Engineer: The target is RimI, the bacterial enzyme that acetylates ribosomal protein S18. Its site combines a hydrophobic patch, edged with charged residues, and a neighboring arginine-rich region.

Target sequence: MDERFNFRPARAADVAAVVSLLHDDELGRHRERPGDPAYDTAFAEIASDPNQLLVVAELDGEIVGTLQLSFIAGLSHVGTKRAQLEAVRVGSEYRGLGIGGRMCEWAISVARERGAGQVQLTSDSGRTAAHRFYERLGFSATHVGMKLSLD

Starting minibinder, 94 residues: SANINTPAGVAEALARKRPETKRLAKNKTAGGDLEALLIFIDLRKIKKAVEAANSPEQSKFLKEIDDLLAQLKKADKAMRKLGGDDGDDDDYDQ

The two are predicted to dock like this:
Amino acid sequence: MDERFNFRPARAADVAAVVSLLHDDELGRHRERPGDPAYDTAFAEIASDPNQLLVVAELDGEIVGTLQLSFIAGLSHVGTKRAQLEAVRVGSEYRGLGIGGRMCEWAISVARERGAGQVQLTSDSGRTAAHRFYERLGFSATHVGMKLSLD
Amino acid sequence: SANINTPAGVAEALARKRPETKRLAKNKTAGGDLEALLIFIDLRKIKKAVEAANSPEQSKFLKEIDDLLAQLKKADKAMRKLGGDDGDDDDYDQ
Repeated sequence: MDERFNFRPARAADVAAVVSLLHDDELGRHRERPGDPAYDTAFAEIASDPNQLLVVAELDGEIVGTLQLSFIAGLSHVGTKRAQLEAVRVGSEYRGLGIGGRMCEWAISVARERGAGQVQLTSDSGRTAAHRFYERLGFSATHVGMKLSLD
Repeated sequence: SANINTPAGVAEALARKRPETKRLAKNKTAGGDLEALLIFIDLRKIKKAVEAANSPEQSKFLKEIDDLLAQLKKADKAMRKLGGDDGDDDDYDQ
């Protein structure tokens, strides 16, 4: 890794920048609320949980990308641990440069090192470009994601 | 390092980036390396400084910077493979 560009776990000071990345998106603009104190509460939970890893891509001190890994223990498939990849974002000014692919490849290697037997994700059904991106990384769309709102 | 807040410093910085960009553009077998990403980022920083200064040389500098950025994107395999100029790899949302 070049000292100018690296991947690392997020720190509390990164939260505002990460939220800005989540908001910088067609879906995120309607979903995220920058400045909401709930993000600091959520980060405290992530930081204290050994099965959560919020990652940032840092370039010259600027946070330019993020993703989150969740590690899920399970009995099925002979006790196979899974990693779930969520909230992959690259800042709009930094897109088209391969940062997302590098960041996801790094996250997959971390998941492997932590003993996950597979990495899984869901992607909005209308996001065909995102589907192609994940397929190029080796993911296969073999399942249907189902969500139930509990509010 | 060049002071990109002045026209002379911008010209000097671009003179250094020009041969680096041309070398990467001619190496069609290279791809996806960090050098291309860092040159792109440096060019973007120069562009922002030129826009902020709004000097008489602004249009000349912006034209050269945009030409170099375009050359770099075409030359870098990772940028071409994962996103191309249409922005396909920029949509990572879940």

Analyst: None of these binders has been made or tested, so all structures and outcomes are predictions. The binder's second helix covers target Phe5, Leu59, Tyr94, Leu97 and Ile99, its third helix lies by target Leu97, and its acidic tail reaches target Arg127.

Engineer: In helix 2, binder Arg44 rests against target Glu93, and binder Lys48 forms a salt bridge with it. How would binding shift with p.Arg44Met/p.Lys48Asn?

Analyst: It would likely weaken, so the start remains the current lead. No reliable pose emerges. Removing two positive charges beside a glutamate may be the cost, but their effects cannot be separated.

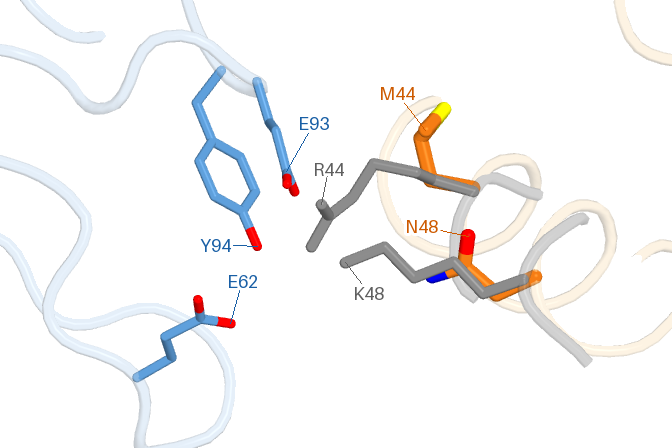
Binder p.Arg44Met/p.Lys48Asn near target Glu62, Glu93 and Tyr94, with old side chains gray, new ones orange and target residues blue. These views use one predicted model apiece and draw its polar contacts as dashes; the discussion ignores those that don't recur across predictions.

Engineer: Binder Leu24 in helix 1 has no stable contact, while Met79 in helix 3 touches target Gly96 and Leu97. Tighter or looser after p.Leu24Glu/p.Met79Tyr?

Analyst: Neither, by prediction, and the pair is dropped. Neither new residue holds a contact, but the pose shifts, bringing binder Ile4 and Leu14 against target Arg114 and Trp106, which may compensate.

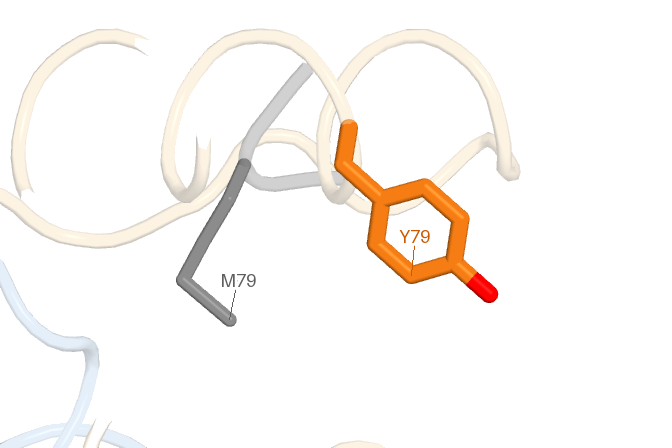
Binder p.Met79Tyr, with the old binder overlaid on the new pose.

Engineer: Binder Leu38 touches target Arg4, and binder Asp42 pairs with its charge. In the tail, Tyr92 sits among target Val88, Arg89, Val90, Gly100 and Phe133. What consequence does p.Leu38Arg/p.Asp42Glu/p.Tyr92Asp have?

Analyst: Predicted binding becomes far weaker, and the current lead stays. The design has no dependable pose. Repulsion from target Arg4 and lost aromatic packing are both plausible causes.

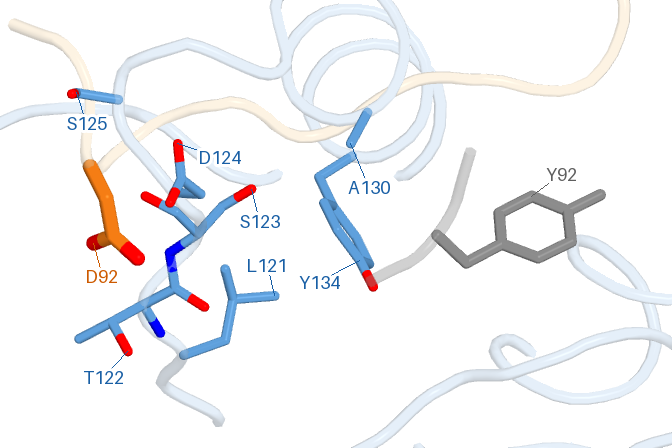
Binder p.Tyr92Asp overlaid on the earlier pose, near target Thr122, Asp124 and Tyr134.

Engineer: Would binding shift with p.Lys48Arg/p.Tyr92Lys, changing the bridge to target Glu93 and that same tyrosine?

Analyst: Probably not, and neither is kept. Binder Arg48 preserves the bridge, while Lys92 only grazes target Asp124 in a shifted pose. The contacts do not explain why losing so much packing is tolerated.

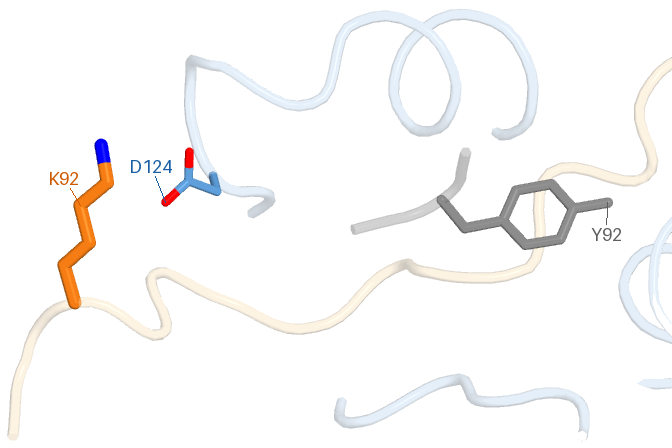
Binder p.Tyr92Lys near target Asp124, with the old binder overlaid on the new pose.

Engineer: Binder Asp33 has a backbone hydrogen bond to target Arg102, Phe40 touches target Leu97, and Asp93 bridges target Arg31 and Arg127. Tighter or looser after p.Asp33Ser/p.Phe40Pro/p.Asp93Glu?

Analyst: Looser, in the prediction, so these are dropped. The pose moves. Binder Ser33 keeps the hydrogen bond and Glu93 bridges target Arg31 and Arg89, but Pro40 hardly reaches target Leu97. Proline may distort helix 2, though its effect is not isolated.

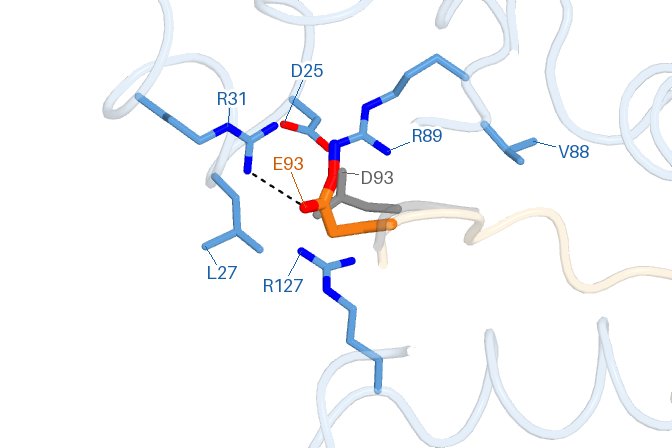
Binder p.Asp93Glu near target Asp25, Leu27, Arg31 and Arg89.

Engineer: Besides those bridges, binder Asp93 sits near the like charge of target Asp25. What does p.Asp93Gln do to binding?

Analyst: Predicted binding is about unchanged, and aspartate stays. Binder Gln93 leans on target Leu27. Relief from repulsion may offset the lost salt bridges.

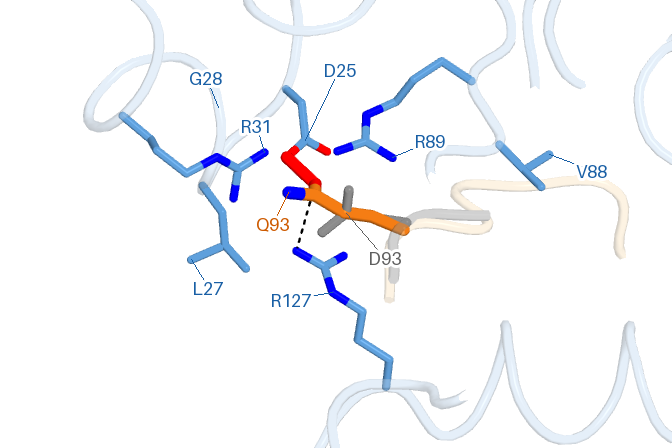
Binder p.Asp93Gln near target Asp25, Leu27, Arg31 and Arg127.

Engineer: How would binding shift if p.Asp93Trp replaced that bridging aspartate with a large ring?

Analyst: It would probably hold level, leaving the current lead in place. The pose shifts, and binder Trp93 merely brushes target Val88 and Ser123. The tail may be flexible enough to accommodate the bulk.

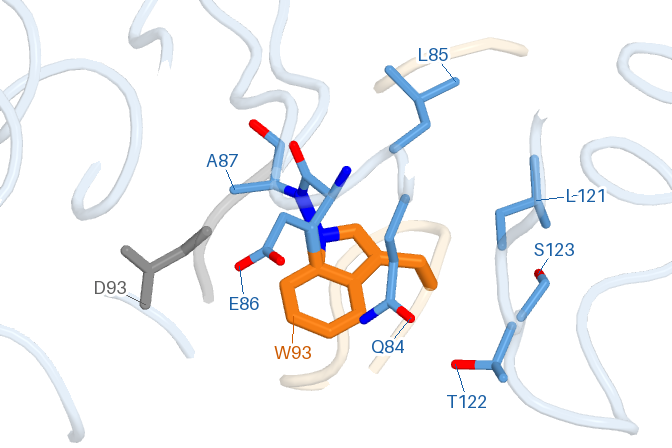
Binder p.Asp93Trp near target Glu86, Ala87 and Ser123, with the old binder overlaid on the new pose.

Engineer: In helix 2, binder Asp33 has its backbone bond to target Arg102, and Ile41 lies against target Leu59 and Tyr94. Tighter or looser after p.Asp33Gly/p.Ile41His?

Analyst: Tighter, as modelled, and this becomes the current lead. Binder Gly33 scarcely meets target Arg102. Binder His41 keeps isoleucine's partners, adds target Asp60 and Glu62, and hydrogen-bonds to target Tyr94. A polar ring plausibly suits this border between hydrophobic and acidic surface, though both mutations arrive together.

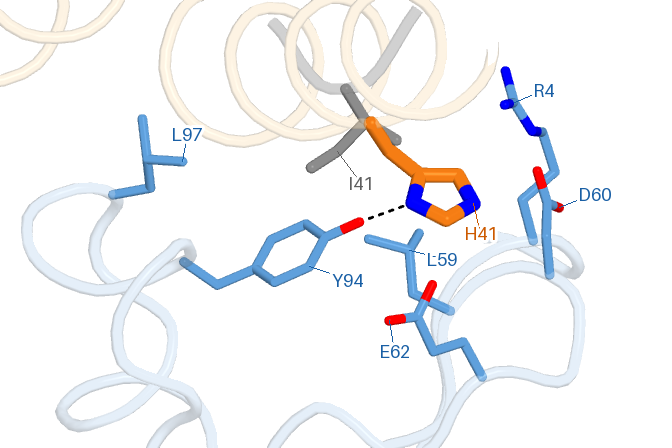
Binder p.Ile41His near target Leu59, Asp60, Glu62 and Tyr94.

Engineer: Binder Asp76 in helix 3 now touches target Leu97. What consequence does p.Asp76Ser have?

Analyst: Binding is predicted to strengthen, and serine is carried forward. It touches the same leucine, while binder Asp89 loses a hydrogen bond to the backbone of target Gly98. No added contact explains the gain; perhaps a neutral residue is easier to bury against leucine.

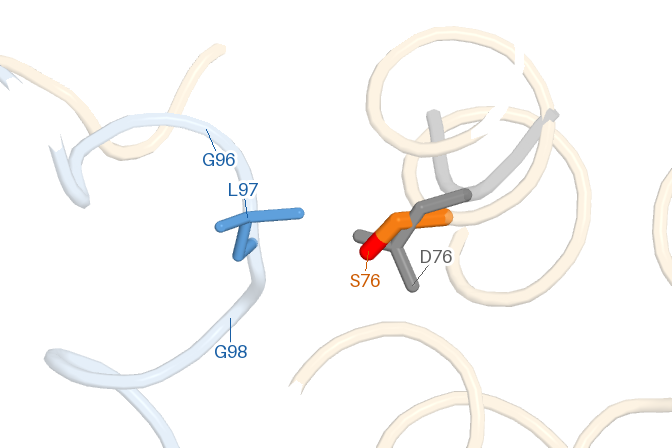
Binder p.Asp76Ser near target Gly96, Leu97 and Gly98.

Engineer: Binder Gly33 only skims target Arg102, and binder Lys48 now lacks a regular partner. How would binding shift with p.Gly33Asp/p.Lys48Arg?

Analyst: It would probably strengthen, and both join the current lead. Binder Asp33 forms a salt bridge with target Arg102, and Arg48 with target Glu62, although binder Arg44 lets go of target Glu62 and Tyr94. Charge pairs at both ends of the patch may anchor the helix.

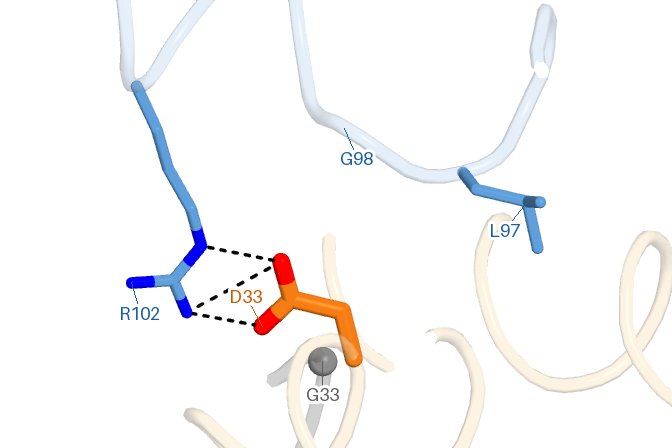
Binder p.Gly33Asp near target Leu97, Gly98 and Arg102.

Engineer: Binder His41 touches target Leu59, Asp60 and Glu62 and hydrogen-bonds to target Tyr94. Tighter or looser after p.His41Leu?

Analyst: Far looser, by prediction, so histidine stays. Leucine still touches target Leu59, Asp60 and Tyr94 but loses Glu62 and the hydrogen bond. This single change suggests that hydrophobic packing cannot replace histidine's polar interactions.

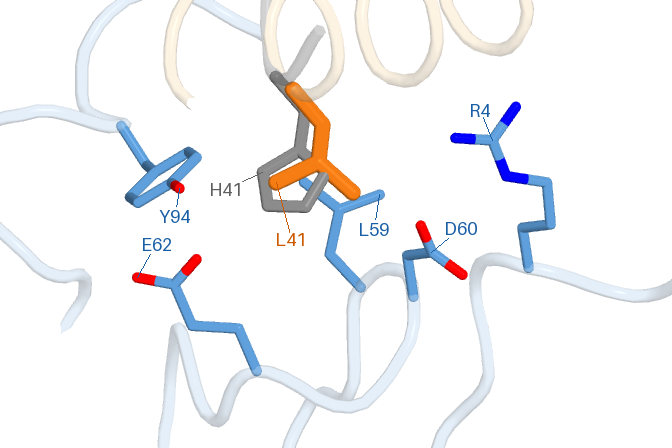
Binder p.His41Leu near target Leu59, Asp60, Glu62 and Tyr94.

Engineer: Early in helix 2, binder Leu34 rests on target Phe5. What effect does p.Leu34Phe have?

Analyst: Essentially none on predicted binding, and leucine stays. The ring also reaches target Asp2 and Arg102, but these charged neighbors probably offer little extra hydrophobic burial.

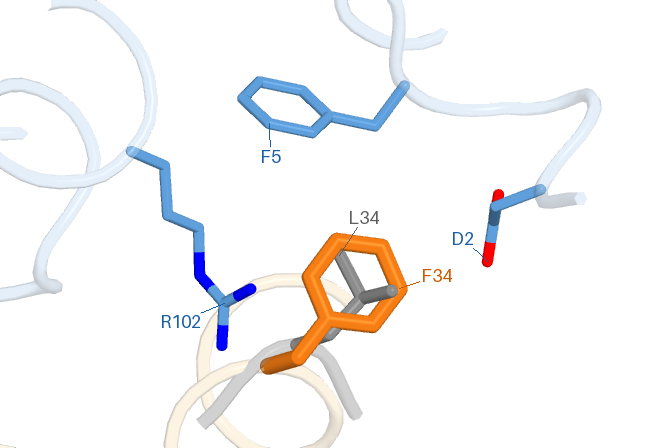
Binder p.Leu34Phe near target Asp2, Phe5 and Arg102.

Engineer: Binder Asp93 now bridges target Arg89, still close to target Asp25. How would binding respond to p.Asp93His?

Analyst: It would probably not shift, so the mutation is left out. Histidine lies against target Asp25, Arg89 and Arg127. Once more, losing attraction and repulsion together may even out.

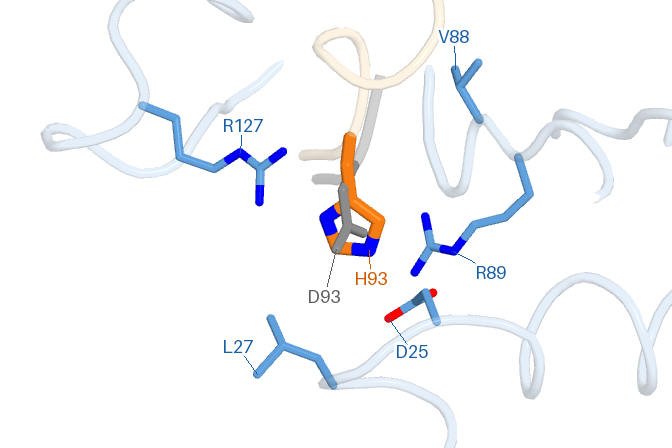
Binder p.Asp93His near target Asp25, Arg89 and Arg127.

Engineer: Binder His41 hydrogen-bonds to target Tyr94. In the tail, Asp91 bridges target Arg127, touches target Ala129 and shares a backbone hydrogen bond with target Ala130. Tighter or looser after p.His41Arg/p.Asp91Tyr?

Analyst: Looser binding is expected, and neither is kept. Binder Arg41 bridges target Glu62 but lacks the hydrogen bond, while Tyr91 gives up aspartate's contacts and just grazes target Arg89. Either loss could be responsible.

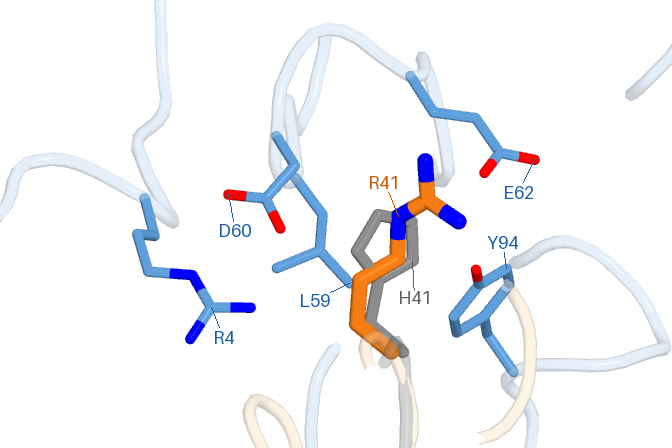
Binder p.His41Arg near target Leu59, Asp60, Glu62 and Tyr94.

Engineer: Binder Pro19 in helix 1 and Glu51 in helix 2 have no lasting contacts, while Arg44 bridges target Glu93. What consequence does p.Pro19Ala/p.Arg44Met/p.Glu51Leu have?

Analyst: Computed binding becomes stronger, and all three enter the current lead. Binder Met44 lies against target Glu93 and Tyr94, and Lys45 gains packing with target Asp60. Binder Ala19 and Leu51 make no consistent contact. Better packing or a steadier helix 1 could contribute. Methionine also appears in the unfavorable p.Arg44Met/p.Lys48Asn design, so the accompanying residues seem to matter.

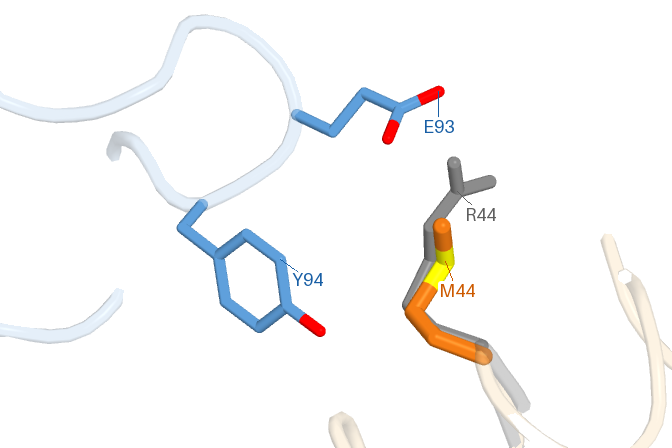
Binder p.Arg44Met near target Glu93 and Tyr94.

Engineer: Binder Asp33 bridges target Arg102. In helix 3, Lys73 touches target Leu97 and hydrogen-bonds to the backbones of target Glu93 and Arg95. How would binding shift with p.Asp33Leu/p.Lys73His?

Analyst: It would likely weaken, so the current lead stands. Binder Leu33 only brushes target Leu97, and binder His73 keeps just its contact with that leucine. The lost salt bridge may matter, as may histidine's shorter reach toward the backbone.

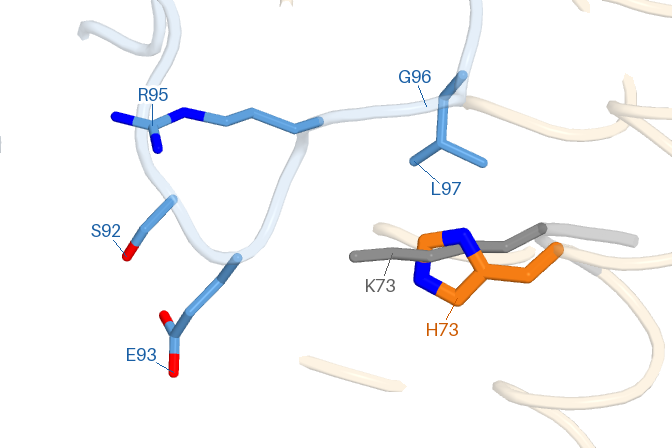
Binder p.Lys73His near target Glu93, Arg95 and Leu97.

Engineer: Binder Leu37 in helix 2 nestles among target Phe5, Leu59, Tyr94, Leu97 and Ile99, and binder Asp93 now bridges target Arg127. Tighter or looser after p.Leu37Ile/p.Asp93Thr?

Analyst: Neither, really, in the prediction, and they are not adopted. Binder Ile37 loses target Tyr94 and Leu97, while Thr93 touches target Arg127 without a bridge. Gains elsewhere, including a hydrogen bond from binder Ser76 to the backbone of target Leu97, may compensate.

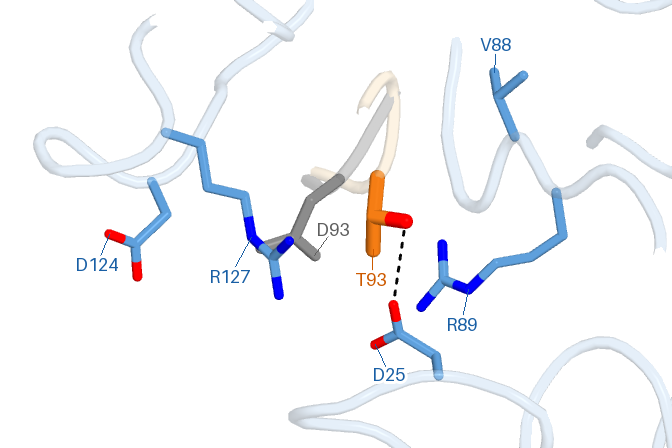
Binder p.Asp93Thr near target Asp25, Arg89 and Arg127.

Engineer: Which design is best overall?

Analyst: The current lead, which differs from the start by p.Pro19Ala/p.Ile41His/p.Arg44Met/p.Lys48Arg/p.Glu51Leu/p.Asp76Ser and is predicted to bind far better.

Its sequence: SANINTPAGVAEALARKRAETKRLAKNKTAGGDLEALLIFHDLMKIKRAVLAANSPEQSKFLKEIDDLLAQLKKASKAMRKLGGDDGDDDDYDQ

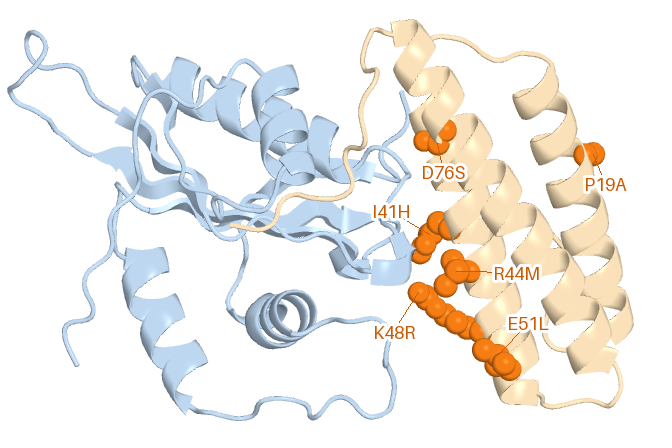
The whole final complex, with the target pale blue, the binder pale orange and side chains that differ from the start as orange spheres.

Engineer: What does this target want from a binder?

Analyst: The predictions favor a helix that lays hydrophobic positions 34, 37 and 40 over the patch formed by target Phe5, Leu59, Tyr94, Leu97 and Ile99. The clearest preferences are histidine at binder 41, hydrogen-bonding to target Tyr94, and serine over aspartate at binder 76, beside target Leu97.

With less certainty, because the mutations come in groups, they favor binder Asp33 facing target Arg102, Arg48 facing target Glu62, Met44 against target Tyr94, and Lys73 reaching the target backbone. The acidic tail complements the target's arginines, with binder Asp91 possibly important, while position 93 accepts varied side chains.

Above all, they disfavor leucine at binder 41. They also suggest avoiding proline within helix 2, removing the positive charges at 44 and 48 together, and combining arginine at 38 with glutamate at 42 and aspartate at 92.